Mutating a minibinder against a molybdopterin synthase sulfur carrier subunit

The target was the molybdopterin synthase sulfur carrier subunit from Synergistota.

Target sequence: MIKVLFFASIRERTMEKETEVEGAPATMEALLRLLCTRYGPDFEAEVFDGGSLSSRLIILVNGRHIAHTGGPGTPLRDGDTVAVFPLIGGG

Starting binder sequence: SPAEELARFSKLFDKIAEIAKEEKDPKRKARIERKLNRIKRRHGERDKPLSSFIDDLEELLEEIQ

A model of the two together, with the target as the first chain:
């Protein structure tokens, strides 16, 4: 069980402020791919750019920026909280 | 608590984003956006606790209100 919080314009893609993911995705990228199948291509376009994690997105795991936990390869554990934020403006 | 910090972070982030979205002067809007993005980059570059990120957001909010 991983809790995912959505912020600002991301909520326009998800139509909800938070969700829970079961099935224990092993990494941040695996979690985000699951969310893309849940929320569809507009969400995917916000998260991924050319198959890579968008530089326009900020992702925290338990309050810590994923740049310091392994980026897309960040391992996830049961009970983790993930927060997804957009950059403001076009960048 | 971590949950309380995330809620405070969310409120500050959402408020600053709203101010930037509603800003009619394109130069001021771009300045706010650049400052917010710089705060994000700094915290991405330096493994700092969420409380430090919150402090930076509070400072920016005070500056732009």
């Amino acid at each position: 069980m991983i809790k995912v919080l959505f912020f600002a314009s991301i909520r326009e893609r998800t139509m909800e402020k938070e969700t829970e993911v079961e099935g224990a995705p092993a990494t941040m990228e695996a979690l985000l791919r699951l969310l893309c199948t849940r929320y569809g291509p507009d969400f995917e376009a916000e998260v991924f750019d050319g198959g890579s994690l968008s530089s326009r997105l900020i992702i925290l795991v338990n309050g810590r920026h994923i740049a310091h936990t392994g980026g897309p390869g960040t391992p996830l554990r049961d009970g983790d909280t993930v927060a997804v934020f957009p950059l403001i403006g076009g960048g | 608590s971590p949950a309380e910090e995330l809620a405070r972070f969310s409120k500050l982030f959402d408020k600053i984003a709203e101010i930037a979205k509603e800003e009619k002067d394109p130069k001021r809007k771009a300045r706010i956006e650049r400052k917010l993005n710089r705060i994000k980059r700094r915290h991405g570059e330096r493994d700092k606790p969420l409380s430090s990120f919150i402090d930076d957001l509070e400072e920016l909010l005070e500056e732009i209100q």

All structures and changes in binding described here were predicted by computation, and none was measured.

Variant 1. Mutating P to L at position 2, at the start of the binder's first helix, gave a better predicted binder than the starting design. The proline had made no lasting contact, whereas the leucine lay against target loop residue N62. Binder L6, F9 and K40 also gained packing against target T81, F7 and F85, respectively, so the longer side chain may have helped seat the binder as a whole. This variant became the parent.

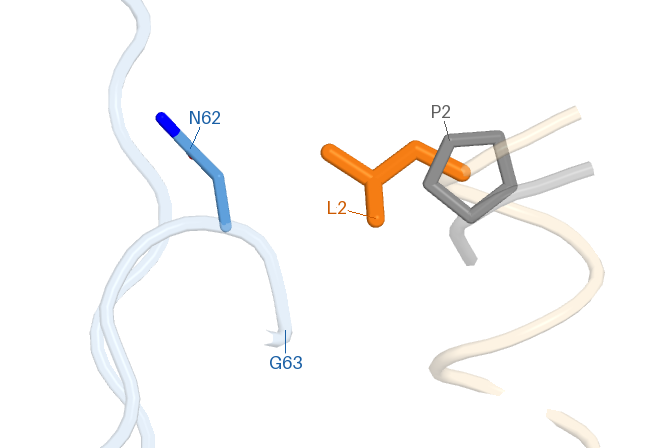
P to L at binder position 2 beside target N62 and G63, with the old side chain in gray, the new one in orange and target residues in blue. Only one of the repeated predictions is pictured each time, with dashes for its possible hydrogen bonds; a bond that most other predictions lack is treated as absent in the text.

Variant 2. Four mutations came together: A to V at position 17 and E to D at 18 in helix 1, K to M at 40 in helix 2, and D to G at 47 in the following loop. Predicted affinity rose. Binder V17 reached target I88, while position 18 stayed out of contact. Binder M40 kept the lysine's packing with target I58 and F85 but gave up L87 and a hydrogen bond to the P86 backbone. Binder G47 traded the aspartate's packing and its salt bridge to target R64 for a backbone hydrogen bond to target H68. Valine and methionine plausibly suited their nonpolar neighbours, though no single mutation could be credited. All four were carried forward.

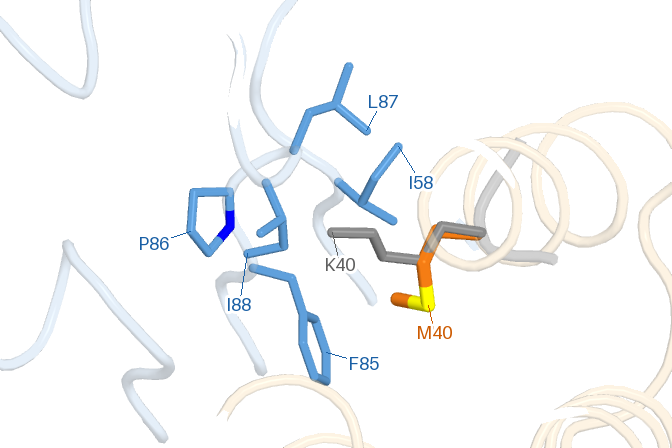
K to M at binder position 40, with target I58, F85, P86, L87 and I88.

Variant 3. With F to Q at position 13 in helix 1, the design scored far below the parent. The phenyl ring had nestled among target F7, F85 and I88, but the glutamine only grazed F7, A8, F85 and P86. Binder M40 also lost touch with target I58. A flexible polar amide was probably a poor substitute for a broad ring on this hydrophobic patch, and the mutation was dropped.

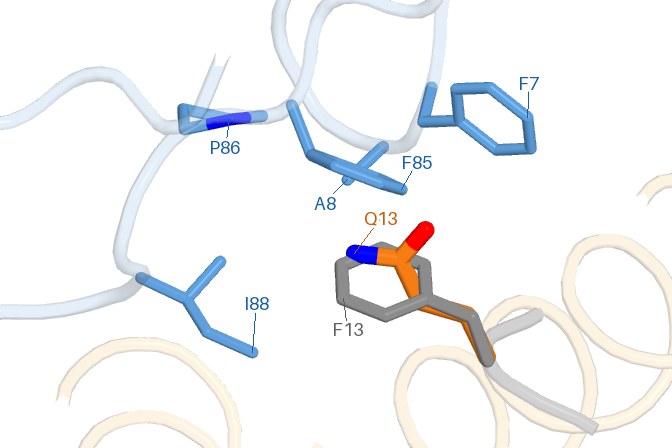
F to Q at binder position 13, with target F7, A8, F85, P86 and I88.

Variant 4. Changing S to F at position 10 in helix 1 and R to N at position 46 in helix 2 left predicted affinity about the same. The serine had touched only target F7, and the ring spread over L5, F7, A83 and F85. Binder position 46 brushed target H68 before and after. The contacts did not explain why the extra packing brought no gain. The parent was retained.

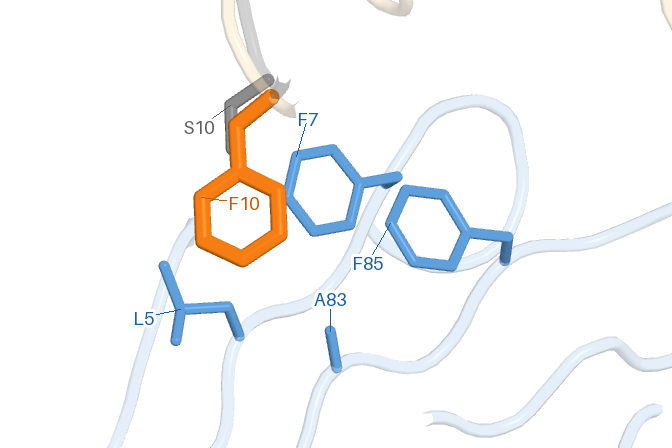
S to F at binder position 10, with target L5, F7, A83 and F85.

Variant 5. S to E at position 10 produced a predicted loss. The glutamate kept the contact with target F7 and added a salt bridge to target R11, which looked favorable in itself. One possible explanation was that holding a carboxylate against an aromatic surface cost more in lost hydration than the ion pair returned. The parent kept its serine.

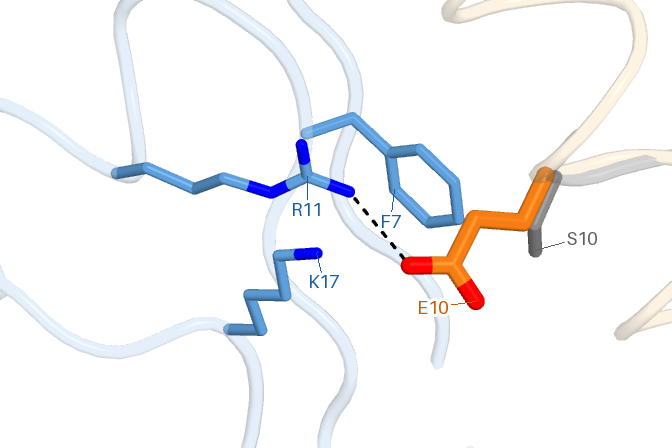
S to E at binder position 10, with target F7, R11 and K17.

Variant 6. The design with K to E at position 15 in helix 1 ranked about level with the parent. Neither side chain made a persistent contact with the target, which probably explained why even a charge reversal was tolerated. The mutation was not kept.

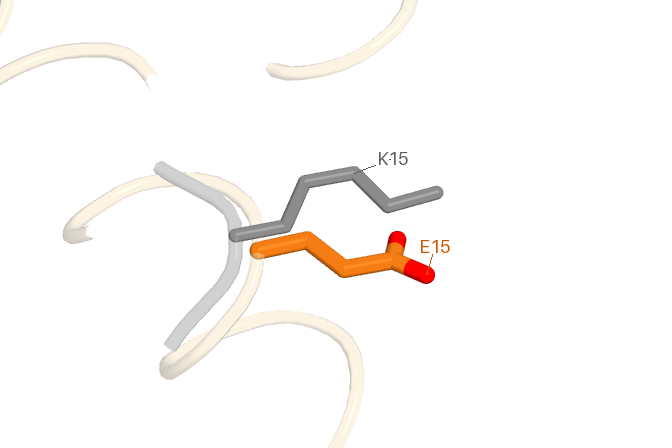
K to E at binder position 15, with no target residue near enough to be drawn.

Variant 7. Two helix 1 mutations, L to Q at position 6 and S to L at position 10, made a poorer predicted binder. Binder L6 had rested on target T81, whereas the glutamine only skimmed N62, G63 and T81. The new leucine at position 10 kept target F7 and added F85. Weaker nonpolar packing at position 6 was a plausible cause, but the two mutations were not separated. Both were discarded.

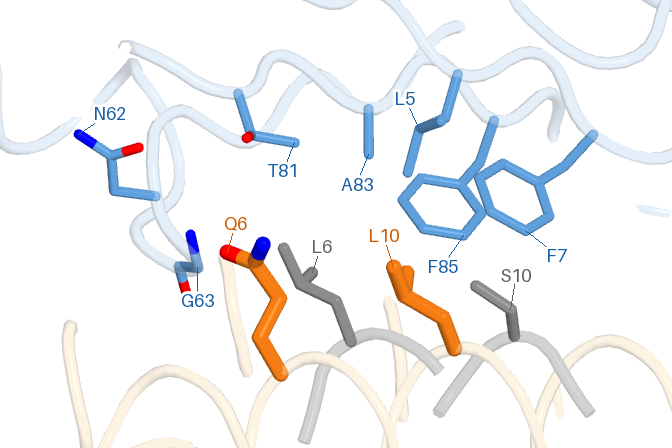
S to L at binder position 10 and L to Q at position 6, with target L5, F7, N62, G63, T81, A83 and F85.

Variant 8. After N to I at position 37 and E to L at position 45, both in helix 2, predicted affinity fell sharply. In the parent, binder N37 lay against target L87 and hydrogen bonded to the backbone of I88, while binder E45 made a backbone hydrogen bond to target H68. The variant could not be placed reliably on the target, so its contacts were unknown. Isoleucine lacks asparagine's hydrogen-bonding amide, which may have mattered, although position 45 could also have contributed. The parent stood.

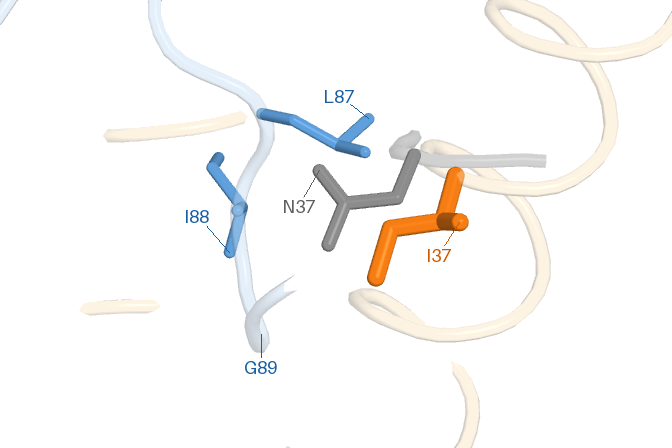
N to I at binder position 37, with target L87, I88 and G89.

Variant 9. E to W at position 33 and M to F at position 40, both in helix 2, brought a large predicted loss. The tryptophan extended the glutamate's contact with target I88 along the tail to G89 and G90, and the phenylalanine met target I58 and F85 as methionine had. Nearby, however, binder V17 lost its packing with target I88, and binder N37 with target L87. One or both bulky rings may have disturbed the fit of the tail. Neither was adopted.

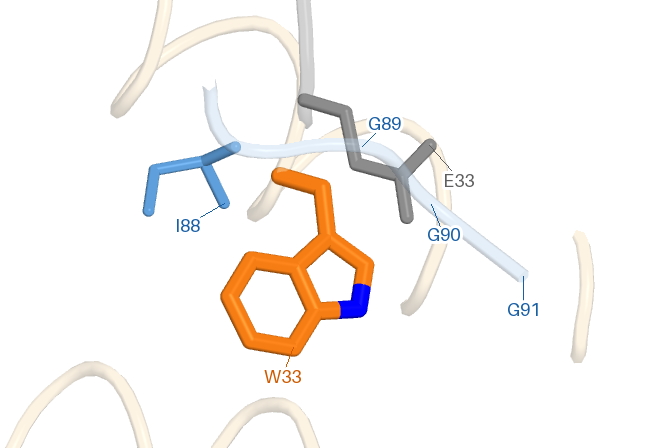
E to W at binder position 33, with target I88, G89, G90 and G91.

Variant 10. F to Y at position 53 in helix 3 scored about even with the parent. The phenylalanine had made only glancing contact with target L60, and the tyrosine made none that lasted. There was apparently little to lose here, and the parent remained unchanged.

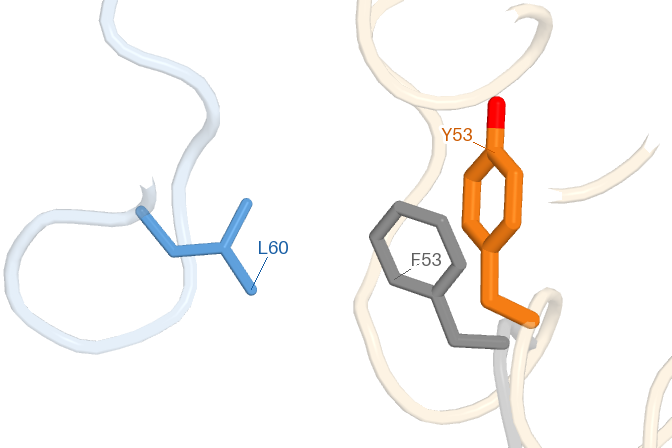
F to Y at binder position 53, with target L60.

Variant 11. The design carrying L to D at position 50, also in helix 3, ranked lower. The leucine had lightly touched target L60 and G63, while the aspartate had no regular partner. So faint a contact hardly explained the result, although the new charge may have been unfavorable near a nonpolar surface or unsettled the binder's own packing. Leucine was kept.

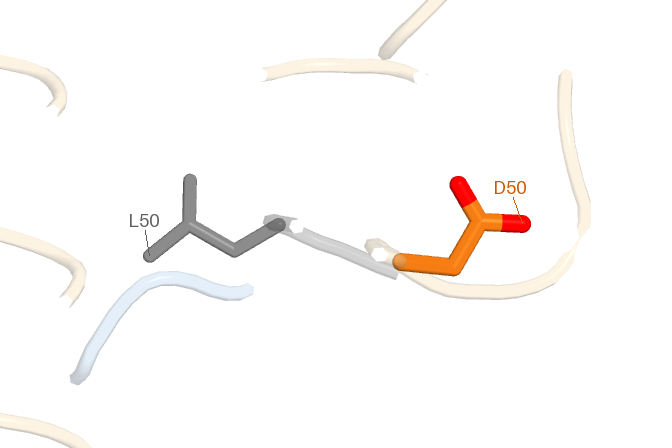
L to D at binder position 50, with the old binder laid onto the new pose and no target residue near enough to be drawn.

Variant 12. L to F at position 2 in helix 1, with G to A at position 44 in helix 2, yielded a predicted gain. The ring kept the leucine's contact with target N62 and added G63 and T81, while binder L6 shifted from target T81 to L5. Binder A44 preserved the backbone hydrogen bond to target H68 and added packing against H65. Alanine also favors a helix more than glycine does, so either mutation could have helped. The pair defined the new parent.

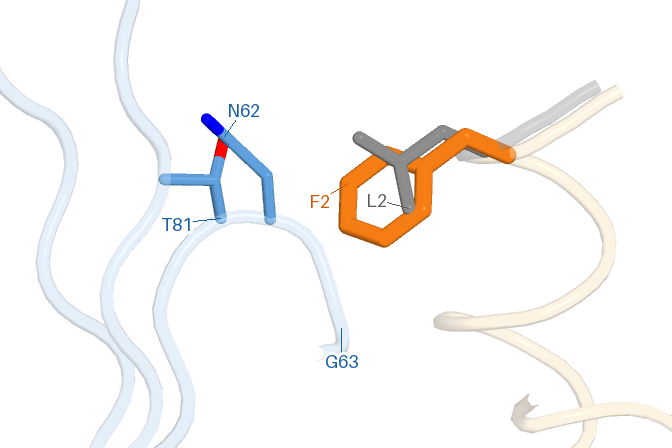
L to F at binder position 2, with target N62, G63 and T81.

Variant 13. With F to Y at position 13, the design scored above the parent. The ring stayed on target F7 and F85 but left I88, which binder L36 now contacted. A salt bridge between binder K21 and target E12 disappeared. These exchanges did not clearly explain the gain, but comparison with glutamine suggested that a polar group was acceptable here provided the aromatic ring remained. Tyrosine was carried forward.

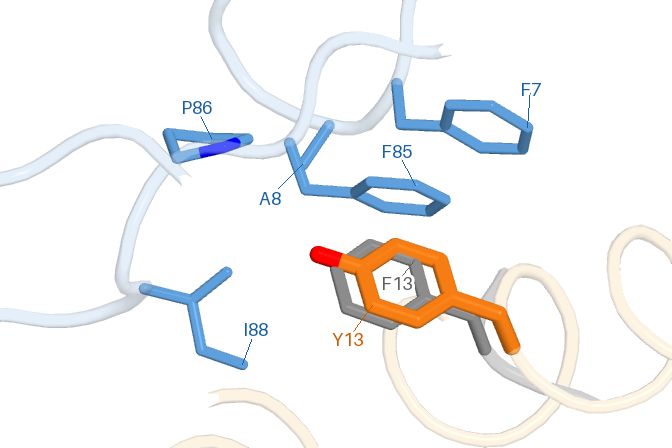
F to Y at binder position 13, with target F7, A8, F85, P86 and I88.

Variant 14. D to W at position 14 in helix 1 and R to T at position 41 in helix 2 gave a much poorer predicted binder. The tryptophan lay across target F7, A8 and R11 but gave up the aspartate's salt bridge to R11. The arginine had leaned on target L87, whereas the shorter threonine scarcely reached I58 and L87. The lost ion pair, the added bulk or the thinner packing could each have contributed. Both mutations were rejected.

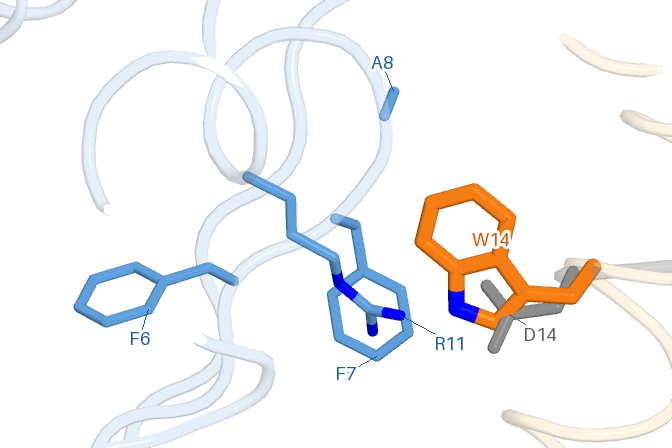
D to W at binder position 14, with target F6, F7, A8 and R11.

Variant 15. Combining Y to E at position 13 with G to I at loop position 47 made predicted affinity fall steeply. Binder Y13 had covered target F7 and F85, and binder G47 had made a backbone hydrogen bond to target H68. No dependable arrangement of the new complex emerged. Replacing the ring with a charge was a likely cause, in keeping with variant 3, but the branched isoleucine might also have strained the loop. The parent was retained.

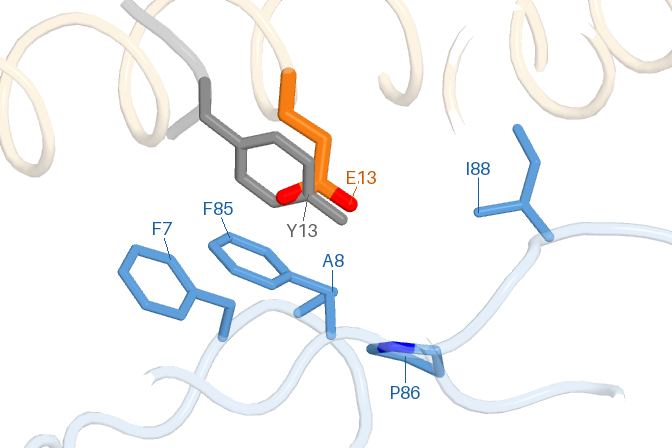
Y to E at binder position 13, with target F7, A8, F85, P86 and I88.

Variant 16. The design with S to T at position 10 and R to L at position 41 ranked higher than the parent. The threonine sat against target F7 as the serine had. The leucine kept the arginine's contact with target L87 and added I58. Matching a nonpolar side chain to these two aliphatic residues was a reasonable explanation, though the threonine's share was not isolated. Both mutations were kept.

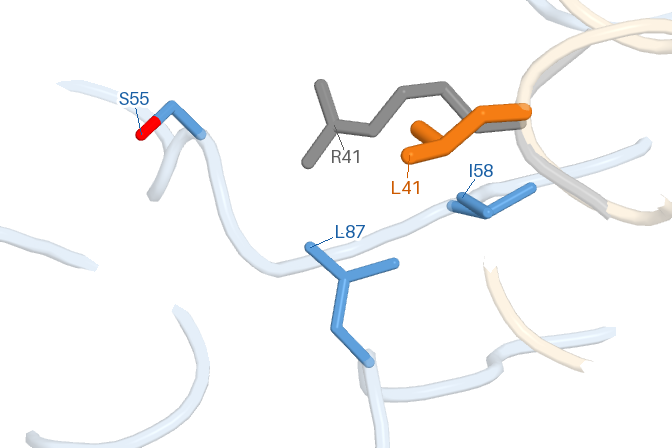
R to L at binder position 41, with target S55, I58 and L87.

Variant 16 was the best design overall, a far better predicted binder than the start, with a confidently modelled interface. It differed from the starting binder in carrying F2, T10, Y13, V17, D18, M40, L41, A44 and G47.

Final binder sequence: SFAEELARFTKLYDKIVDIAKEEKDPKRKARIERKLNRIMLRHAERGKPLSSFIDDLEELLEEIQ

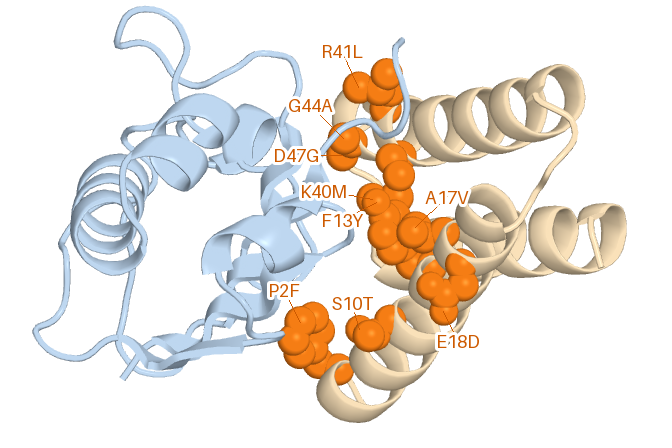
The whole final complex, with the target in pale blue, the binder in pale orange and the side chains that differ from the start as orange spheres.

The predictions favored a binder that covered the target's hydrophobic strand residues F7, I58 and F85 and the adjoining tail residues L87 and I88. The clearest preference was for an aromatic ring at binder position 13, with tyrosine above phenylalanine and glutamine far below. A sizeable hydrophobic residue at binder position 2, beside target N62, was also favored. Along the rest of helix 1, the best model placed binder L6 on target L5, F9 on F85, a small uncharged T10 on F7 and V17 on A8, and paired the acidic binder D14 with target R11.

In helix 2 and the following loop, the evidence came from combined mutations and was less specific. The predictions favored aliphatic side chains, binder M40 and L41, over target F85, I58 and L87, with binder E33, L36 and the hydrogen-bonding N37 holding the tail. Small residues at binder positions 44 and 47 accompanied backbone hydrogen bonds to target H68.

The predictions argued against acidic residues at binder positions 10 and 50 and, less certainly, against glutamine at 6, bulky rings at 14, 33 and 40, and removal of N37. Extra contacts alone did not ensure a predicted gain. The favored designs fitted nonpolar side chains to the target's hydrophobic surface while keeping the salt bridge to target R11 and the hydrogen bond to the backbone of target I88.